Target, an antibiotic biosynthesis monooxygenase from a Steroidobacteraceae bacterium: MYRIVWEYDVRPEQITQFEQVYSSEGLWAQFFRNSADYIGTELFRATGETRRYITLDRWRSRAAYEAFRKTFAADYAHLDEWCERLVEHERTLGVTDDGKD

Starting design, an 88-residue minibinder: NSEEYRGELRIIARQAARNNDLGAIVKALDKLIEKYPDIPEVQGYAIGILIFIVNKMDKPELYDALKKVIPDPEEAEDVFAEIILALN

Predicted starting complex, target first:
């Protein structure tokens, strides 16, 4: 299993829309479901923080994730650019690959 | 309803239904949001159009996808109705 962890500082006025877009059934999750090897996304709000969020994306393998990014590169970039309106900052905290399918 | 932004949303939704150019749709939605900064519903409708284009759905499946993203059932119905009107 391949896991990607993201962190976001969300614009205060965009919190409702951010949660709609980044939730487990939101826009990103529905976009990723174009791959049968996408497992899911979890959205977490940091304890004691009102605007800091973490996502955990799960894919069956690193190869599956990389194949999706290659196939959907242009669409991914367009959605990512549009989503910049929702956040002040975003960054990858890290990836894990435990090799369990 | 006959707000000017609704007519522009229908044009964008029709464009989304006719071709699969996510880049053009994102740019059109950005311009619409900039044009109507005082109408908060415009961003909700924009998210609905993005849900439609990333899923490439027939009408029945679109409503179910919208309900997963828009928790208020009246708002989800309004977004769905605007997209369906735009497809006809």
């Amino acid at each position: 299993m391949y896991r990607i962890v993201w962190e976001y500082d969300v614009r205060p006025e965009q919190i409702t829309q951010f949660e709609q877009v980044y939730s487990s059934e939101g826009l990103w999750a529905q976009f990723f479901r174009n791959s049968a090897d996408y497992i899911g996304t979890e959205l977490f709000r940091a304890t004691g923080e009102t605007r800091r969020y973490i996502t955990l994306d799960r894919w069956r393998s690193r190869a599956a994730y990389e194949a999706f990014r290659k196939t959907f590169a242009a669409d991914y970039a367009h959605l990512d650019e549009w989503c910049e309106r929702l956040v002040e900052h975003e960054r990858t905290l890290g990836v894990t690959d435990d090799g369990k399918d | 309803n006959s707000e000017e932004y609704r007519g522009e949303l229908r044009i964008i939704a029709r464009q989304a239904a006719r071709n699969n150019d996510l880049g053009a749709i994102v740019k059109a939605l950005d311009k619409l949001i900039e044009k109507y900064p005082d109408i908060p519903e415009v961003q909700g409708y924009a998210i609905g159009i993005l849900i439609f284009i990333v899923n490439k759905m027939d009408k029945p499946e679109l409503y179910d996808a919208l309900k997963k993203v828009i928790p208020d059932p009246e708002e989800a119905e309004d977004v769905f109705a605007e997209i369906i009107l735009a497809l006809n």

The site is a mostly helical surface where the target's nonpolar V21, L27, F31, L79 and W82 lie among polar residues such as Q17, Q30, D75 and R85. The binder meets it with helices 2, 3 and 4. All structures and effects on binding here are a model's predictions, presumably reasonable but never measured.

Every substitution is in the binder. Each variant is built on and compared with the reference, the best design so far.

## Variant 1

What does L50Q do in helix 3? It makes the design far less likely to bind, by the model. L50 rests against the target's L27 and W82, and with glutamine no reliable complex is predicted. Burying a polar amide between these greasy side chains is probably costly.

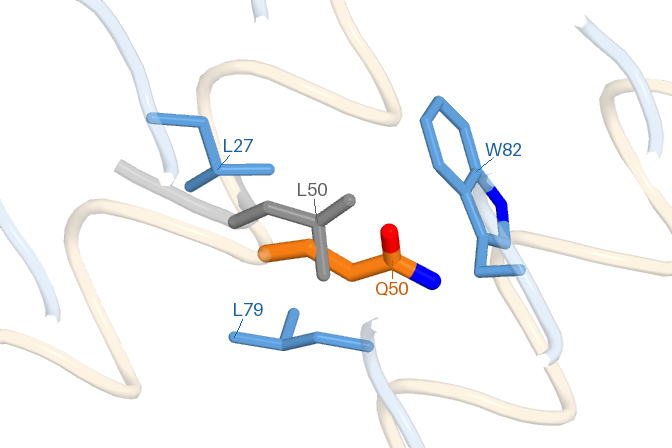
L50Q on the earlier design's pose near L27, L79 and W82, with the old side chain gray, the new one orange and target residues blue. Throughout, dashed lines are the polar contacts of just the one model drawn; only those that persist from model to model count as bonds in the text.

## Variant 2

How does V26T+P71H, in helix 2 and a loop, fare? The model finds binding more likely, and this becomes the reference. Threonine, shaped much like valine, keeps position 26 against the target's H78 and W82. P71 only grazes the target's Q20, and H71 has no lasting contact. The binder's A46 gains contact with W82, while its I51 leaves Q30 and its V69 leaves Q20. Neither substitution can be credited alone.

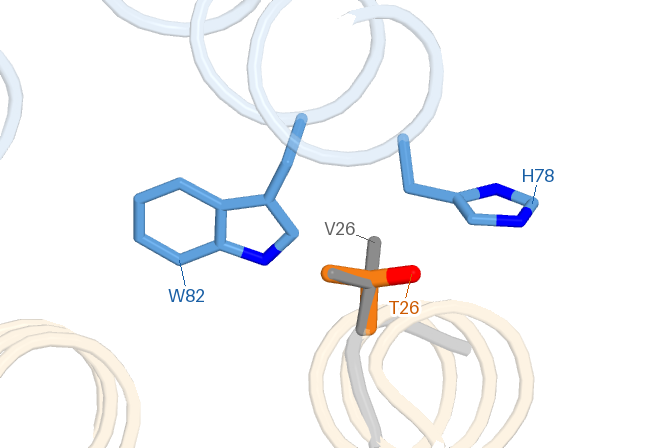
V26T beside the target's H78 and W82.

## Variant 3

What follows from G44D in helix 3? Binding becomes much less likely, by the model. G44 just brushes the target's Q17, and the aspartate variant has no dependable placement. There may be little room for a side chain here, especially a charged one.

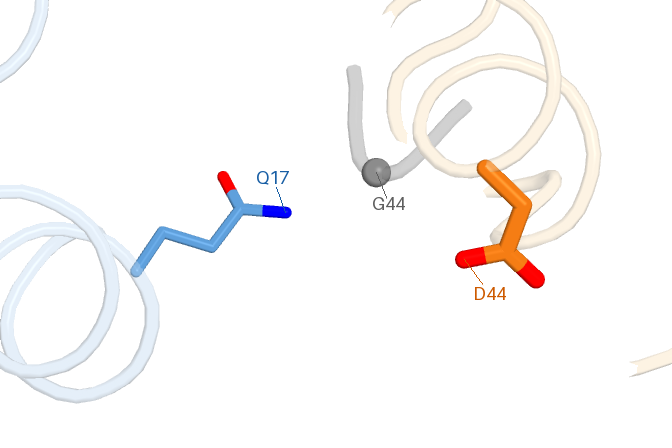
G44D on the earlier design's pose, near the target's Q17.

## Variant 4

What is the effect of P60D in helix 4? The variant is more likely to bind, by the model, and takes over as the reference. Neither residue holds a contact with the target. Elsewhere, the binder's I33, A65 and V69 engage R85, Q30 and Q20 respectively, while its L22, T26 and A46 let go of L79, H78 and W82. These shifts do not clearly explain the gain.

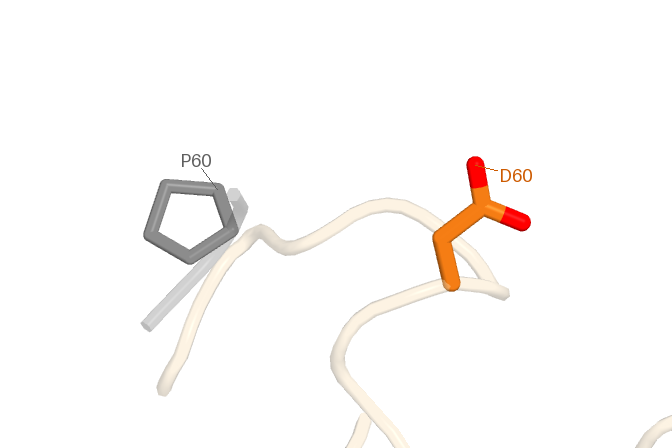
P60D, with the old binder laid onto the new pose and no target residue close enough to draw.

## Variant 5

How does L22R in helix 2 compare? By the model, it is far less likely to bind. L22 lies against the target's D75, so arginine might seem to offer a salt bridge, yet no trustworthy complex emerges. The position may need leucine's compact, nonpolar surface more than an opposite charge.

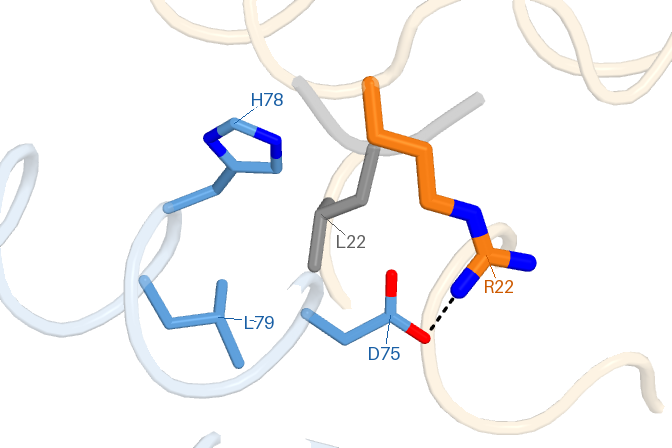
L22R with the target's D75, H78 and L79.

## Variant 6

What does L50Q do now that the reference carries V26T+P71H+P60D? The modelled chance of binding drops sharply. Leucine's packing on the target's L27 and W82 again gives way to an uncertain complex, so the carried substitutions do not compensate.

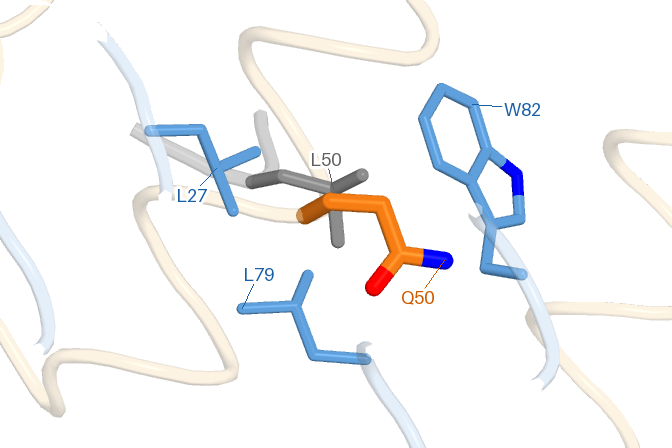
L50Q beside the target's L27, L79 and W82.

## Variant 7

What comes of Q43M in helix 3? The model rates it more likely to bind, making it the new reference. Q43 hydrogen-bonds to the target's Q14 and leans on Q17. Methionine gives up that bond, keeps Q17 and reaches W82 and R85. A flexible, nonpolar chain against the tryptophan ring and arginine stem is plausibly worth more than a hydrogen bond that water can also supply.

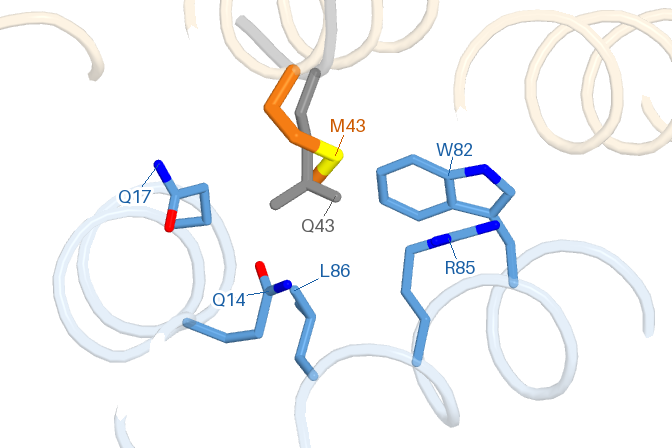
Q43M among the target's Q14, Q17, W82, R85 and L86.

## Variant 8

How does the design respond to D30L in helix 2? It is much less likely to bind, by the model. D30 hydrogen-bonds to the target's W82 and forms a salt bridge with R85. Leucine can do neither, and the predicted complex becomes unreliable. This spot appears to need polar complementarity.

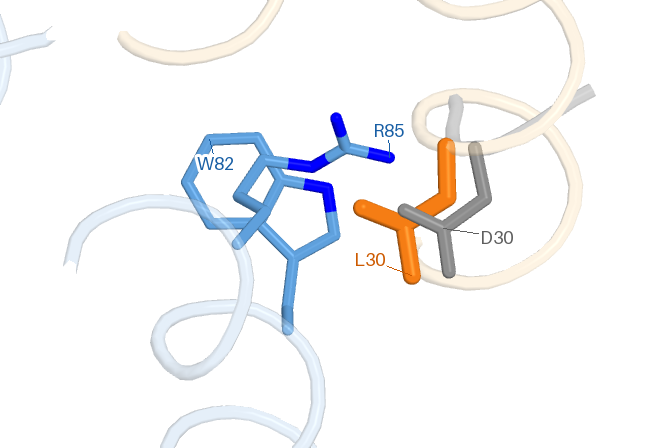
D30L on the earlier design's pose, near the target's W82 and R85.

## Variant 9

With M43 in place, what does L50Q do? The model puts binding as far less likely. Without leucine against the target's L27 and W82, the binder finds no convincing position. Methionine's added contact with W82 apparently cannot stand in for L50.

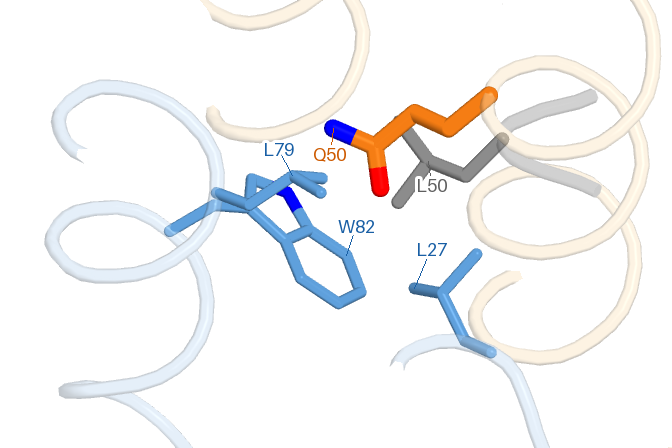
L50Q on the earlier design's pose, with the target's L27, L79 and W82.

## Variant 10

What happens with L22N in helix 2? Binding is much less likely, by the model. Asparagine stays against the target's D75 and adds a hydrogen bond to it, and the binder's K68 gains a salt bridge with E25. These gains do not explain the decline. As with arginine, losing leucine's nonpolar bulk may be what matters.

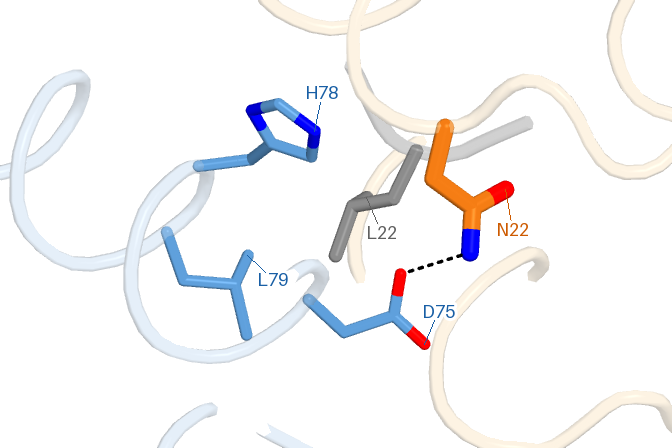
L22N near the target's D75, H78 and L79.

## Variant 11

Where does I51H in helix 3 leave the design? Less likely to bind, by the model. I51 packs against the target's L27 and Q30, whereas histidine touches G26 and L27. The binder's V54 and M57 move onto Q30, and its N55 switches its hydrogen bond to that residue's backbone. Its A65 loses a bond to Q30, and its V69 leaves G26. A polar ring probably suits L27 less than an aliphatic chain does.

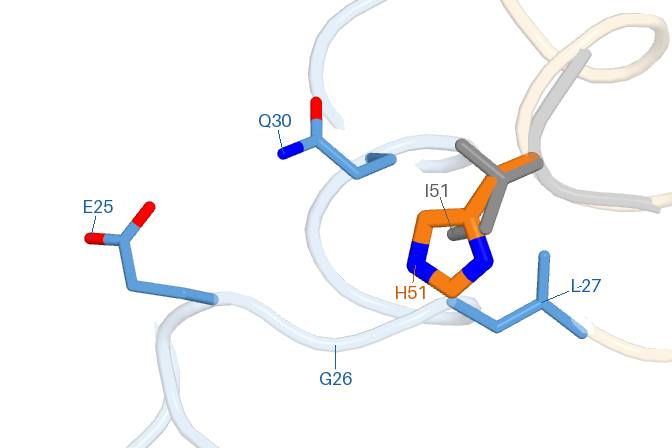
I51H with the target's E25, G26, L27 and Q30.

## Variant 12

What does T26N+V54L do across helices 2 and 3? The model judges the pair far less likely to bind. T26 sits on the target's W82, while V54 packs against L27 and F31 and makes a backbone hydrogen bond to N34. The variant has no credible placement. Asparagine may be too polar or leucine too large, but their effects cannot be separated.

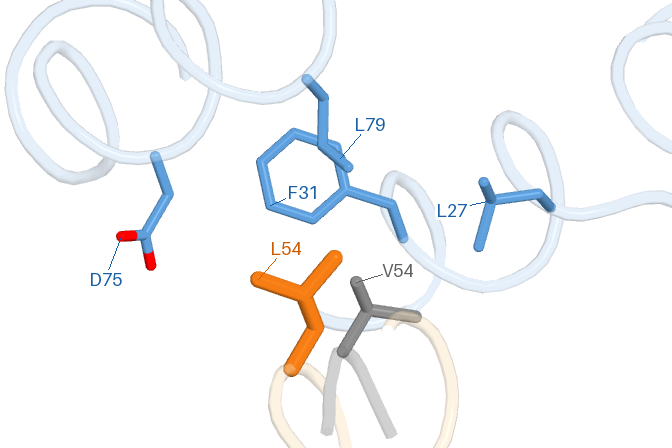
V54L on the earlier design's pose, near the target's L27, F31, D75 and L79.

## Variant 13

How does I51L in helix 3 turn out? It is more likely to bind, by the model, and is carried forward as the reference. Leucine keeps isoleucine's contacts with the target's L27 and Q30. The binder's V54, N55 and M57 settle around Q30 as they do with histidine, while its A65 loses Q30 and its I33 leaves R85. Since histidine produces much the same rearrangement, the benefit more plausibly comes from leucine's own nonpolar fit or its ease in a helix.

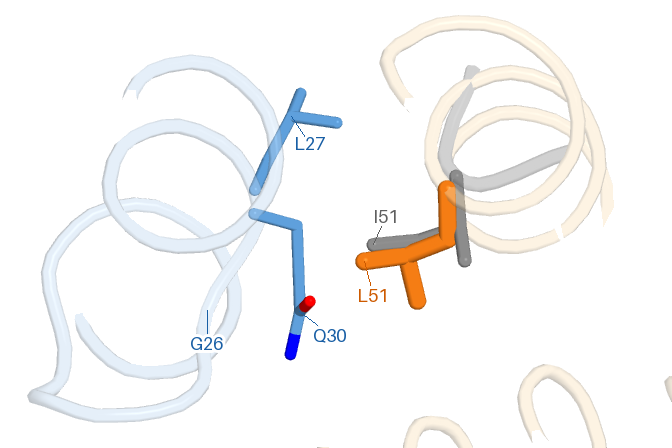
I51L beside the target's G26, L27 and Q30.

## Variant 14

What results from N55Y in the loop after helix 3? The modelled likelihood of binding falls steeply. N55 hydrogen-bonds to the backbone of the target's Q30, and with tyrosine no reliable complex is found. The large ring probably cannot reproduce that short link and may crowd the target's helix.

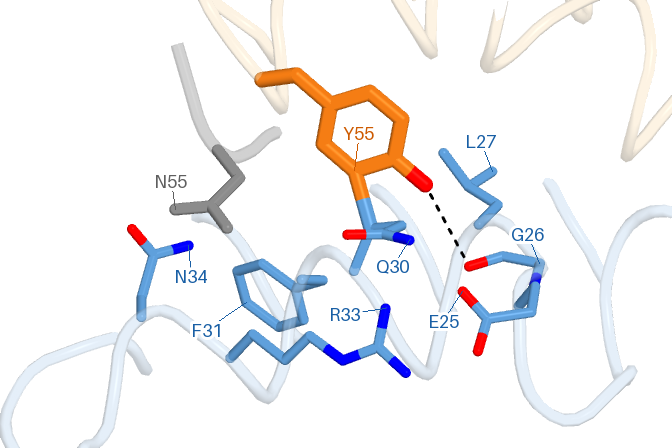
N55Y among the target's E25, G26, L27, Q30, F31, R33 and N34.

## Variant 15

What about I70V in the loop after helix 4? By the model, the variant is less likely to bind. I70 only skims the target's Q20, and valine makes no persistent contact. So faint a contact hardly explains the result, and the shorter side chain may instead loosen the binder's own packing.

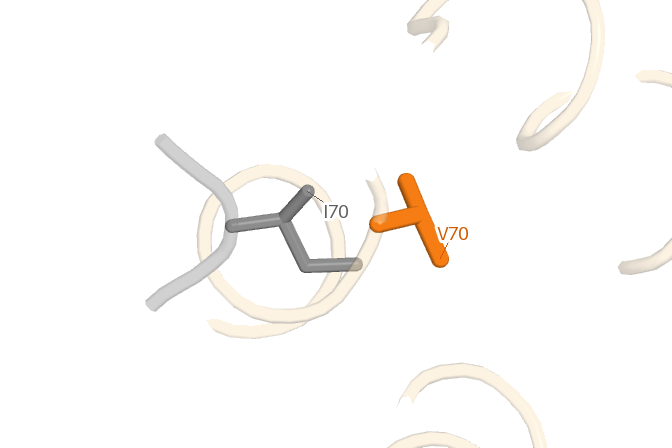
I70V, with the old binder laid onto the new pose and no target residue near enough to show.

## Variant 16

What effect does L22P have in helix 2? The model makes binding far less likely. Where leucine packs on the target's D75, proline merely grazes D75 and H78. The binder's I47 loses Q20, its V54 loses L27 and Q30, and its K68 comes near the like-charged R33. New contacts from I33 to R85 and N55 to N34 do not offset this. Like arginine and asparagine, proline lacks leucine's projecting nonpolar side chain, which may be the shared problem.

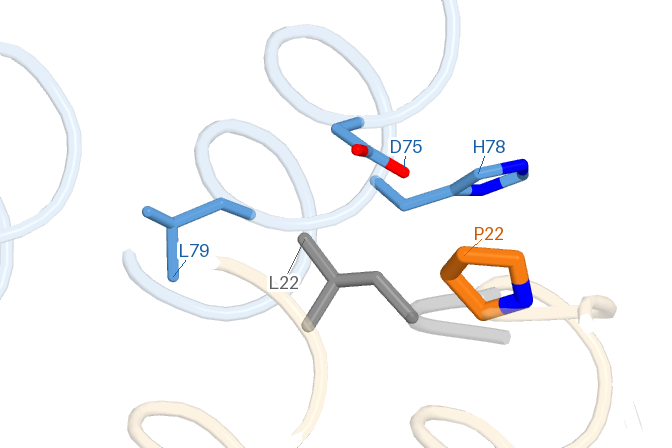
L22P by the target's D75, H78 and L79.

## Variant 17

What does A46L do in helix 3? The design becomes much less likely to bind, by the model. Alanine lightly touches the target's W82, and leucine packs against it. The binder's L22 gains H78, but its I33 loses W82. The extra bulk may disturb an already well-filled space around the tryptophan.

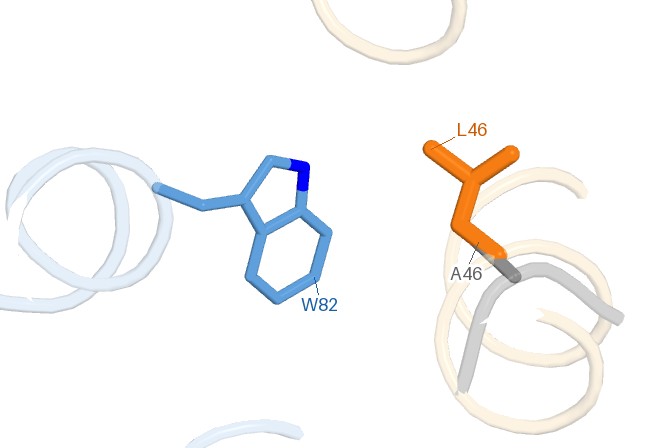
A46L next to the target's W82.

## What this target wants

The best design carries V26T+Q43M+I51L+P60D+P71H. By the model, it is far more likely to bind than the starting design, and its interface is predicted with confidence.

Final design: NSEEYRGELRIIARQAARNNDLGAITKALDKLIEKYPDIPEVMGYAIGILLFIVNKMDKDELYDALKKVIHDPEEAEDVFAEIILALN

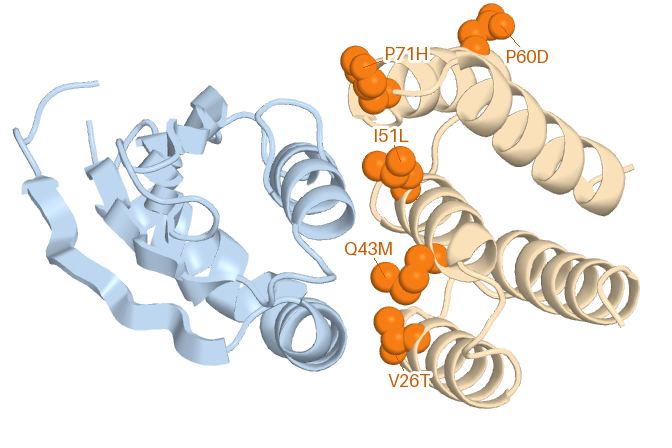
The whole final complex, with the target pale blue, the binder pale orange and side chains that differ from the start as orange spheres.

The predictions favor a nonpolar face on helix 3 covering the target's L27 and W82. Leucine at binder position 50 bridges the two, leucine at 51 covers L27 and Q30, and methionine at 43 reaches Q17, W82 and R85. The binder's I47 and V54 extend this face to V21 and F31, while its T26 and I33 help surround W82. At position 22, leucine is preferred over every replacement tried, despite facing the acidic D75.

Polar side chains are favored where they have specific partners: aspartate at 30 for the target's W82 and R85, and asparagine at 55 for the backbone of Q30. Away from direct contact, aspartate at 60 and isoleucine at 70 are preferred for less clear reasons.

The predictions argue against polar residues at 22, 50 and 51, proline at 22, a nonpolar residue at 30, and larger side chains at 44, 46 and 55. An added hydrogen bond or packing contact does not by itself make a design more likely to bind in the model.